The binder covered a patch of HisH, a subunit of imidazole glycerol phosphate synthase from Myxococcota, where strands and loops present a largely hydrophobic surface bordered by basic side chains and polar loops.

The target sequence: MARELTLVDAGHGNLESVERAFVQVGASVKMSNDPDAIARSRMVVLAGQGVFGPAVGRIVEGALGEALRMVIQRGDPFLGISIGMQLLFDGSQESDGVEGLHVLPGRCKRFPGDMVLREREHERRMKVPHMGWNNVEPSGEHYYFVHSYYVEPDRQSDVMWTAKYANIVFAAAVNRDNVYGCQFHPEKSQQAGLRFLRAFLLGGKAG

The starting design, a 76-residue minibinder: MTLKEMVEELARMLRELAEAPEEEKEDLIDDLHDFLYENFFNMDAIYDSMSEEGKRLFNEFADENPEYSPLRPFYQ

Backbone model:
Amino acid sequence: MARELTLVDAGHGNLESVERAFVQVGASVKMSNDPDAIARSRMVVLAGQGVFGPAVGRIVEGALGEALRMVIQRGDPFLGISIGMQLLFDGSQESDGVEGLHVLPGRCKRFPGDMVLREREHERRMKVPHMGWNNVEPSGEHYYFVHSYYVEPDRQSDVMWTAKYANIVFAAAVNRDNVYGCQFHPEKSQQAGLRFLRAFLLGGKAG
Amino acid sequence: MTLKEMVEELARMLRELAEAPEEEKEDLIDDLHDFLYENFFNMDAIYDSMSEEGKRLFNEFADENPEYSPLRPFYQ
């Protein structure tokens, strides 16, 4: 039986790549921005890109945000990718005074612009945004990251995986009950990303 | 910025990098890093619209700097 999911289509981002990645691991993907269709969906993926504040306006406010909360409260699988993970939380330094979905407590912070990593007698300038391959703990798997902001969850029990960029350890993935979030882009993370998406598709019991 | 302008700018930056002396390359890669971040969501379209020379230059850049290889379309 093909696993059906709704990929939220709020008009921004790399949604074709997300759709293709899910299809490759066996999903039947419906793209929709219709709140009624999303509220009836039994599996929802929120991906997108851009600045936190405008994303809140397109996605969190109004009937669409209500539909997302209904899916989550009902206990159906939900995955937020990149900005979609951040939108699960309370807010972001990227856009002061703008509130996310408040599904998970915490806020996003920016990586400092002056980070330097010293290794023995060498000094390496750490770019912002964090853009590239990085490994997560505890598995050691590598995923592709593109972000200037990272979530600080208020509850450490919500953190599923961590990654380190310069001297900052941040939440690479989060999970609470049926809700998952990943800061990395699994659709750009090759085989490791496909395995992550397949695990979510099959019930999210990967540990 | 239009897709055509993005394609032209990326091609220009890649040619500049390819022709640069080694001591200038780190700064040029920093400039590319910023451009690629700002256009991350457009990169499939940008790459697909590039000339064969532009694609060759991007592929060479990505081969030498693997952190940018995922910016090519999945099935290229």

The structures here were modeled, and every effect on binding is a prediction drawn from them, not a measurement.

Binder helix 2 supplied most of the interface. Its Glu26, Asp30 and Asp44 paired with target Arg125, Lys127 and Lys188, respectively, while His33, Tyr37, Phe40 and Phe41 lined the helix face between those charges. Helix 4 lay against target Met131, Trp133 and Tyr144. Each candidate was made from, and compared with, the best design so far, called the template.

## Candidate 1: Tyr37→Phe

Tyr37→Phe, in helix 2, left predicted affinity about the same, and the template stayed. The tyrosine had rested against target Pro129 and Val146 and hydrogen-bonded to Ser148. Phenylalanine lost that bond, kept the nonpolar contacts and reached target Met131, suggesting that the hydroxyl was dispensable or its loss was offset.

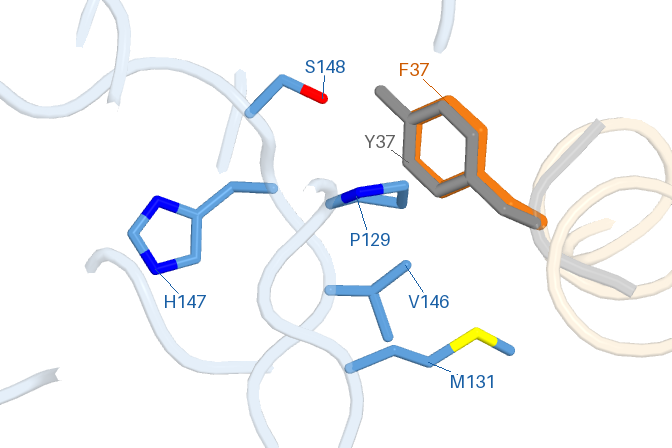
Tyr37→Phe, with the old side chain in gray, the new one in orange, and target Pro129, Met131, Val146 and Ser148 in blue. Dashes in these pictures mark polar contacts in a single prediction; the text counts only contacts that most of the models share.

## Candidate 2: Asp44→Leu

Asp44→Leu, in helix 2, was predicted to impair binding and was dropped. The aspartate had a hydrogen bond to target Ser17 and a salt bridge to Lys188, neither of which a leucine side chain can form. Their loss may explain why the mutant could not be placed reliably on the target.

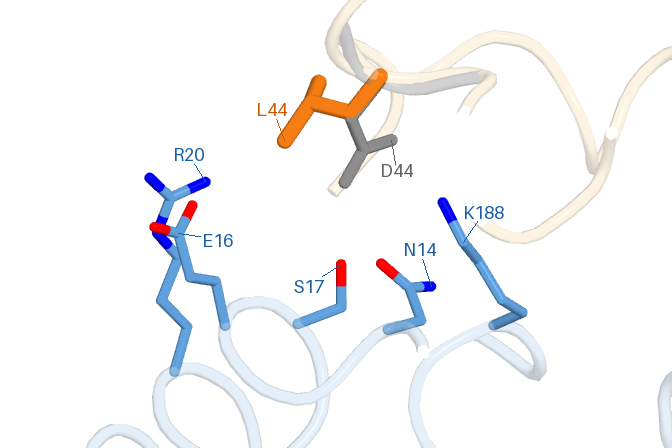
Asp44→Leu laid onto the template's pose, near target Ser17, Arg20 and Lys188.

## Candidate 3: Ile29→Trp

With Ile29→Trp in helix 2, predicted affinity fell, so isoleucine stayed. It had only grazed target Lys127, leaving little direct contact to lose. The bulky indole may have crowded its neighbors, but the modeled complex was too uncertain to show a cause.

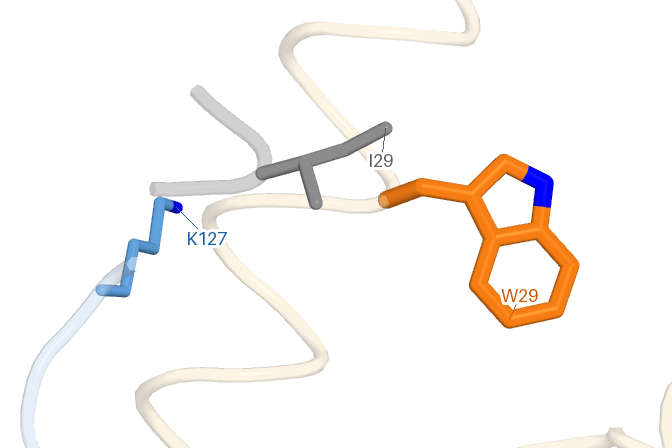
Ile29→Trp beside target Lys127.

## Candidate 4: Glu67→Phe

The helix 4 mutant Glu67→Phe was predicted to bind worse and was set aside. Glu67 had hydrogen-bonded to target Tyr144 through its own backbone, which phenylalanine could in principle also do. The mutant had no well-defined binding mode, and the contacts do not explain why.

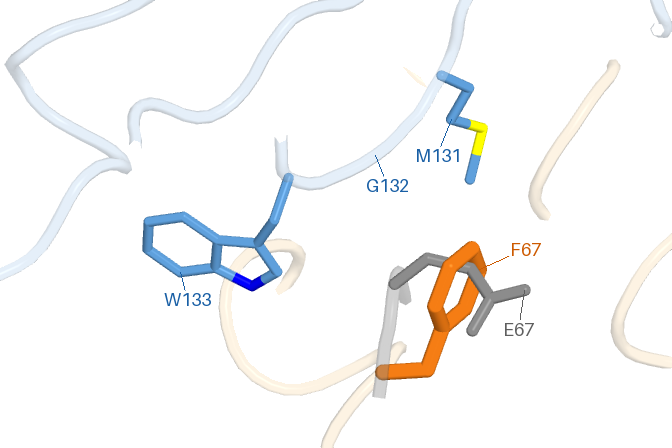
Glu67→Phe with target Met131, Gly132 and Trp133.

## Candidate 5: Tyr68→Arg

Tyr68→Arg, also in helix 4, lowered predicted affinity and was not kept. The tyrosine had lain against target Met131, whereas with arginine the binder's position became uncertain. A flexible, charged side chain was probably a poor substitute for an aromatic ring against methionine.

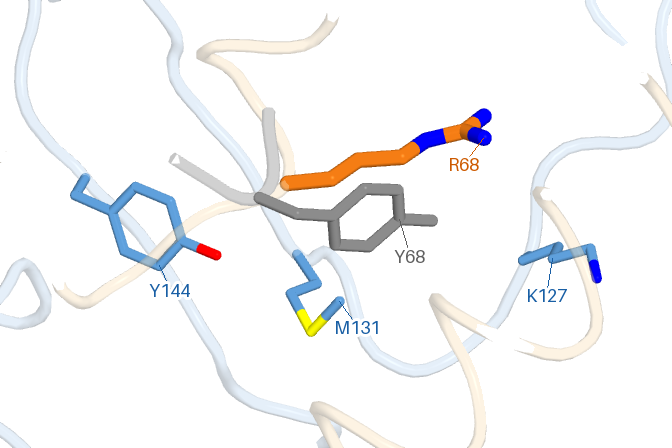
Tyr68→Arg with target Lys127, Met131 and Tyr144.

## Candidate 6: Phe74→Tyr

Phe74→Tyr, in the binder's C-terminal loop, made no appreciable difference to predicted binding, so the template was retained. Phenylalanine had brushed target Gln190 and Leu194, and tyrosine settled more closely against Gln190. This site seemed to tolerate a hydroxyl without benefiting from it.

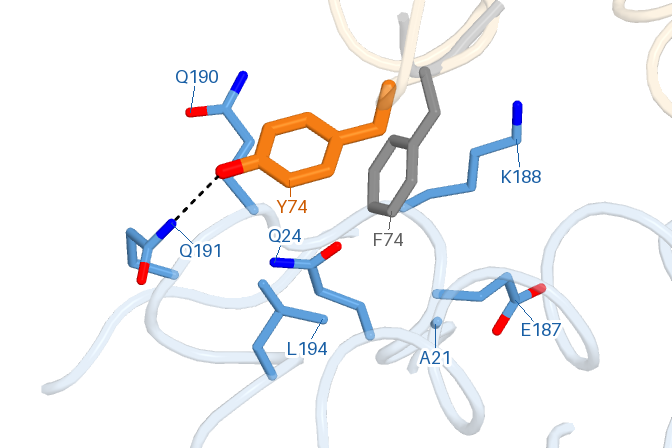
Phe74→Tyr near target Gln190, Gln191 and Leu194.

## Candidate 7: Leu36→Asp

Predicted affinity fell with Leu36→Asp in helix 2, and the mutation was discarded. Leucine had made only glancing contact with target Met131, yet replacing it left no dependable model of the complex. A carboxylate would likely be costly to desolvate beside methionine, and aspartate also suits helices poorly.

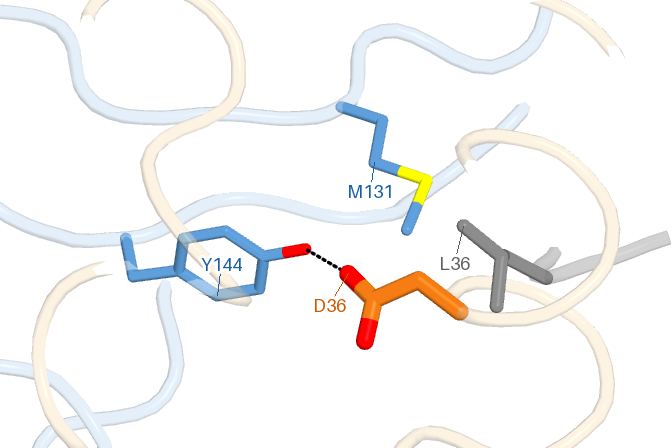
Leu36→Asp with target Met131 and Tyr144.

## Candidate 8: His33→Asn

His33→Asn, in helix 2, was predicted to impair binding, and histidine remained. It had fitted against target Lys127 and Met131 while hydrogen-bonding to the backbone of Pro129. The mutant's placement was unresolved, perhaps because the smaller amide could not supply both the reach and the surface of the ring.

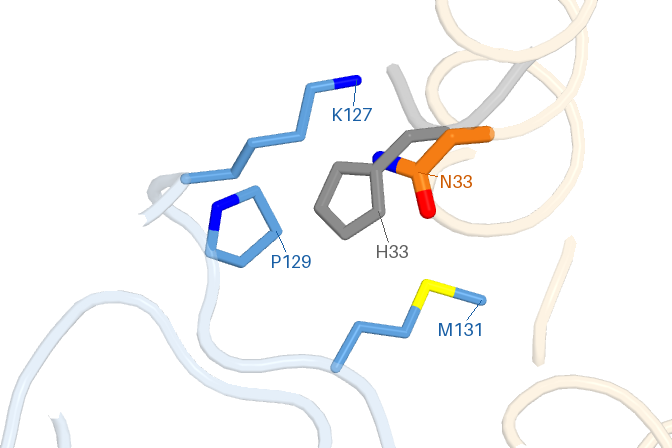
His33→Asn with target Lys127, Pro129 and Met131.

## Candidate 9: Pro70→Gly

Pro70→Gly, in helix 4, was predicted to improve binding greatly, and this candidate became the template. Proline had pressed against target Trp133, Tyr144 and Lys188, with its backbone hydrogen-bonded to Lys188. Glycine only skimmed those residues, but other binder positions gained: Phe40 and Leu71 now met target Tyr144, and Ser69 hydrogen-bonded to target Trp133. Removing the rigid ring probably gave the surrounding chain the room and freedom to seat more closely.

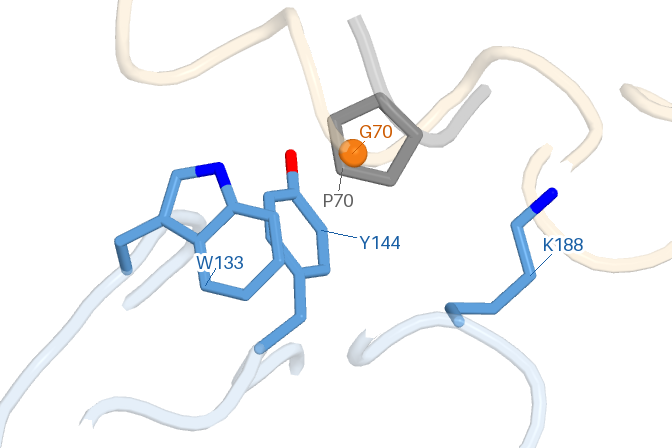
Pro70→Gly with target Trp133, Tyr144 and Lys188.

## Candidate 10: Leu36→Phe

Predicted affinity rose with Leu36→Phe in helix 2, which joined Gly70 in the template. Where leucine had scarcely reached target Met131, the ring made full contact. Taken with the aspartate result, this suggests a preference for a large nonpolar group. Elsewhere, binder His33 regained its hydrogen bond to the target Pro129 backbone, and Phe41 its contact with target Gly13. Binder Gln76 lost a backbone hydrogen bond to target Gln24 and contact with Leu194.

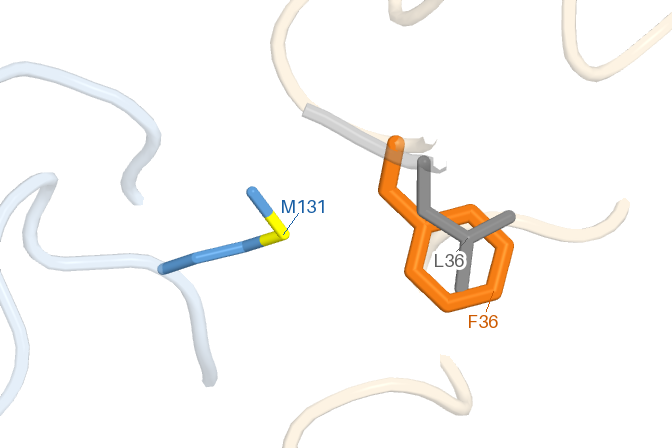
Leu36→Phe beside target Met131.

## Candidate 11: Asn42→Ile

The candidate carrying Asn42→Ile in helix 2 was predicted to bind worse and went no further. In the template, Asn42 hydrogen-bonded to target Asn14. Isoleucine made no lasting contact, and neighboring binder Phe41 lost touch with target Gly48. The amide apparently helped hold this part of the helix against the target's loops.

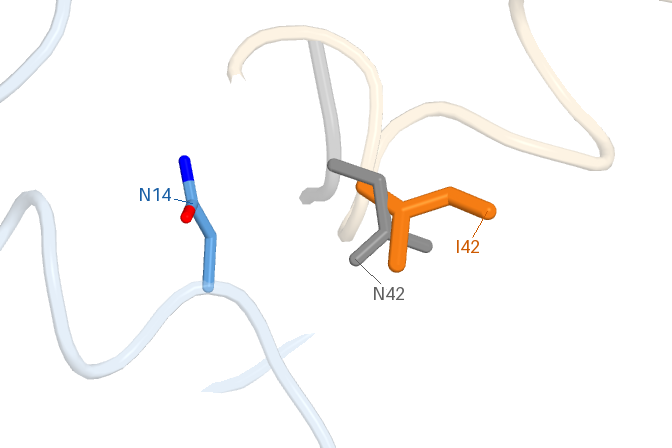
Asn42→Ile beside target Asn14.

## Candidate 12: Asp44→Ala

Asp44→Ala sharply lowered predicted affinity and was rejected. By now this helix 2 aspartate formed salt bridges with target Arg20 and Lys188, besides its hydrogen bond to Ser17. Alanine kept only faint contact with Ser17 and Lys188, and the backbones of binder Leu71 and Arg72 lost their hydrogen bonds to that lysine. The carboxylate may therefore have positioned target Lys188 for another part of the binder to engage.

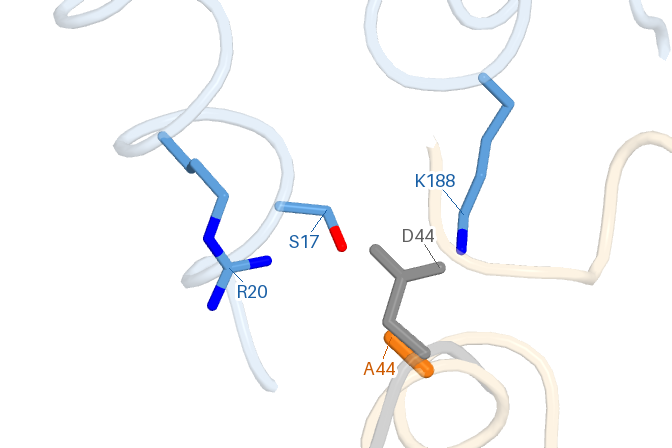
Asp44→Ala with target Ser17, Arg20 and Lys188.

## Candidate 13: Phe41→Gln

Phe41→Gln, in helix 2, was predicted to improve binding and was carried forward with Phe36 and Gly70. Phenylalanine had contacted target Gly13, Asn14, Gly48, Gln49 and His185. Glutamine gave up Gly48 and His185, kept the rest and added a hydrogen bond to the Asn14 backbone. Among these polar loops, satisfying a backbone group seemed to be worth more than the ring's broader coverage.

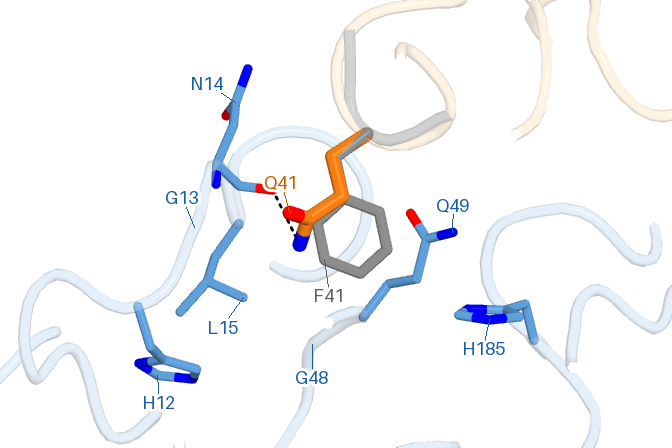
Phe41→Gln among target Gly13, Asn14, Gly48, Gln49 and His185.

## Candidate 14: Gln76→Met

Predicted binding was essentially unchanged by Gln76→Met at the binder's C-terminus, so glutamine stayed. In this template it hydrogen-bonded to target Gln191 and again lay against Leu194. Methionine kept only the Leu194 contact, which suggests that the terminal hydrogen bond added little overall.

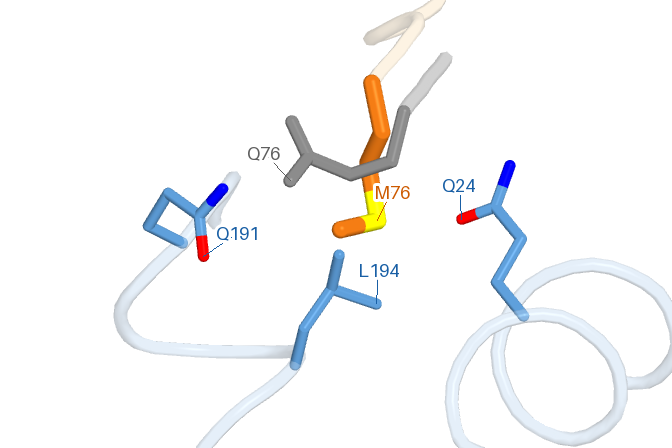
Gln76→Met with target Gln24, Gln191 and Leu194.

## Candidate 15: Asp44→Glu

With Asp44→Glu in helix 2, the design was predicted to bind worse, and the template kept aspartate. Glutamate preserved the hydrogen bond to target Ser17 and the salt bridges to Arg20 and Lys188. However, binder Leu71 and Arg72 lost their backbone hydrogen bonds to target Lys188, and binder Phe40 parted from target Tyr144. The extra methylene probably displaced the network, so charge alone was not enough.

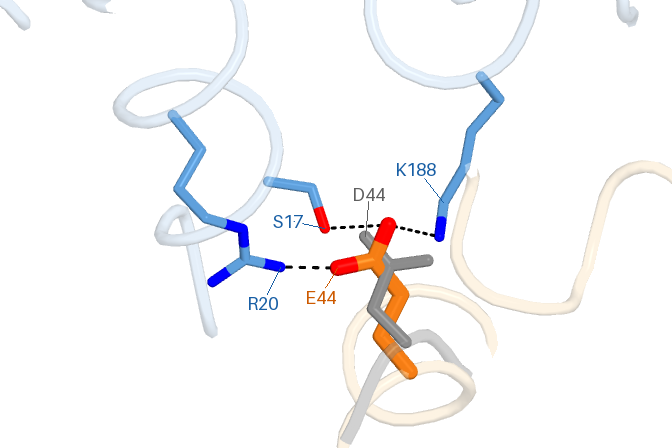
Asp44→Glu with target Ser17, Arg20 and Lys188.

## Candidate 16: Gly70→Gln

Gly70→Gln, in helix 4, was predicted to impair binding severely and was not adopted. Glycine had hardly touched target Trp133, Tyr144 and Lys188. Glutamine lay against both aromatic rings and hydrogen-bonded with Lys188 through its own backbone and to the lysine's. Meanwhile, binder Phe40 lost target Tyr144, and binder Gln41 lost both its contact and its hydrogen bond with target Asn14. As with proline, a side chain here appeared to gain local contacts at the expense of the wider fit.

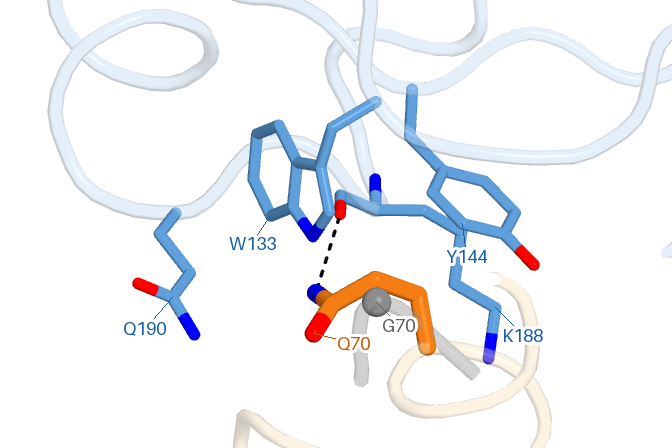
Gly70→Gln with target Trp133, Tyr144, Lys188 and Gln190.

## What the predictions favor

The best design was Leu36→Phe + Phe41→Gln + Pro70→Gly. It was predicted to bind far better than the starting design, and its interface was modeled with confidence.

Its sequence: MTLKEMVEELARMLRELAEAPEEEKEDLIDDLHDFFYENFQNMDAIYDSMSEEGKRLFNEFADENPEYSGLRPFYQ

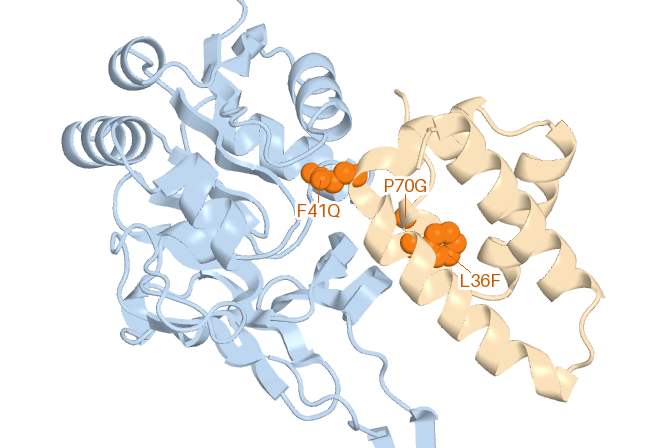
The final complex, with the target in pale blue, the binder in pale orange and the side chains that differ from the start as orange spheres.

The predictions favor a binder that covers the target's hydrophobic center with rings: His33, Phe36 and Tyr68 around target Met131, and tyrosine or phenylalanine at position 37 over target Pro129 and Val146. Binder Phe40 extended this cover, and Glu26 and Asp30 met target Arg125 and Lys127, although those binder positions were never varied.

Toward the target's polar loops, the models prefer amides at binder positions 41 and 42, both hydrogen-bonding to target Asn14. At position 44 they favor aspartate, apparently for its length as well as its charge, facing target Ser17, Arg20 and Lys188. At position 70 they favor glycine, which seems to let other binder residues reach target Trp133 and Tyr144. Binder positions 74 and 76 each tolerated the substitution tried.

The changes to avoid, on these predictions, are charge at binder positions 36 and 68, bulky aromatics at 29 and 67, a smaller side chain at 33, a nonpolar one at 42, and replacement of Asp44 or Gly70, even when the substitute makes convincing contacts of its own.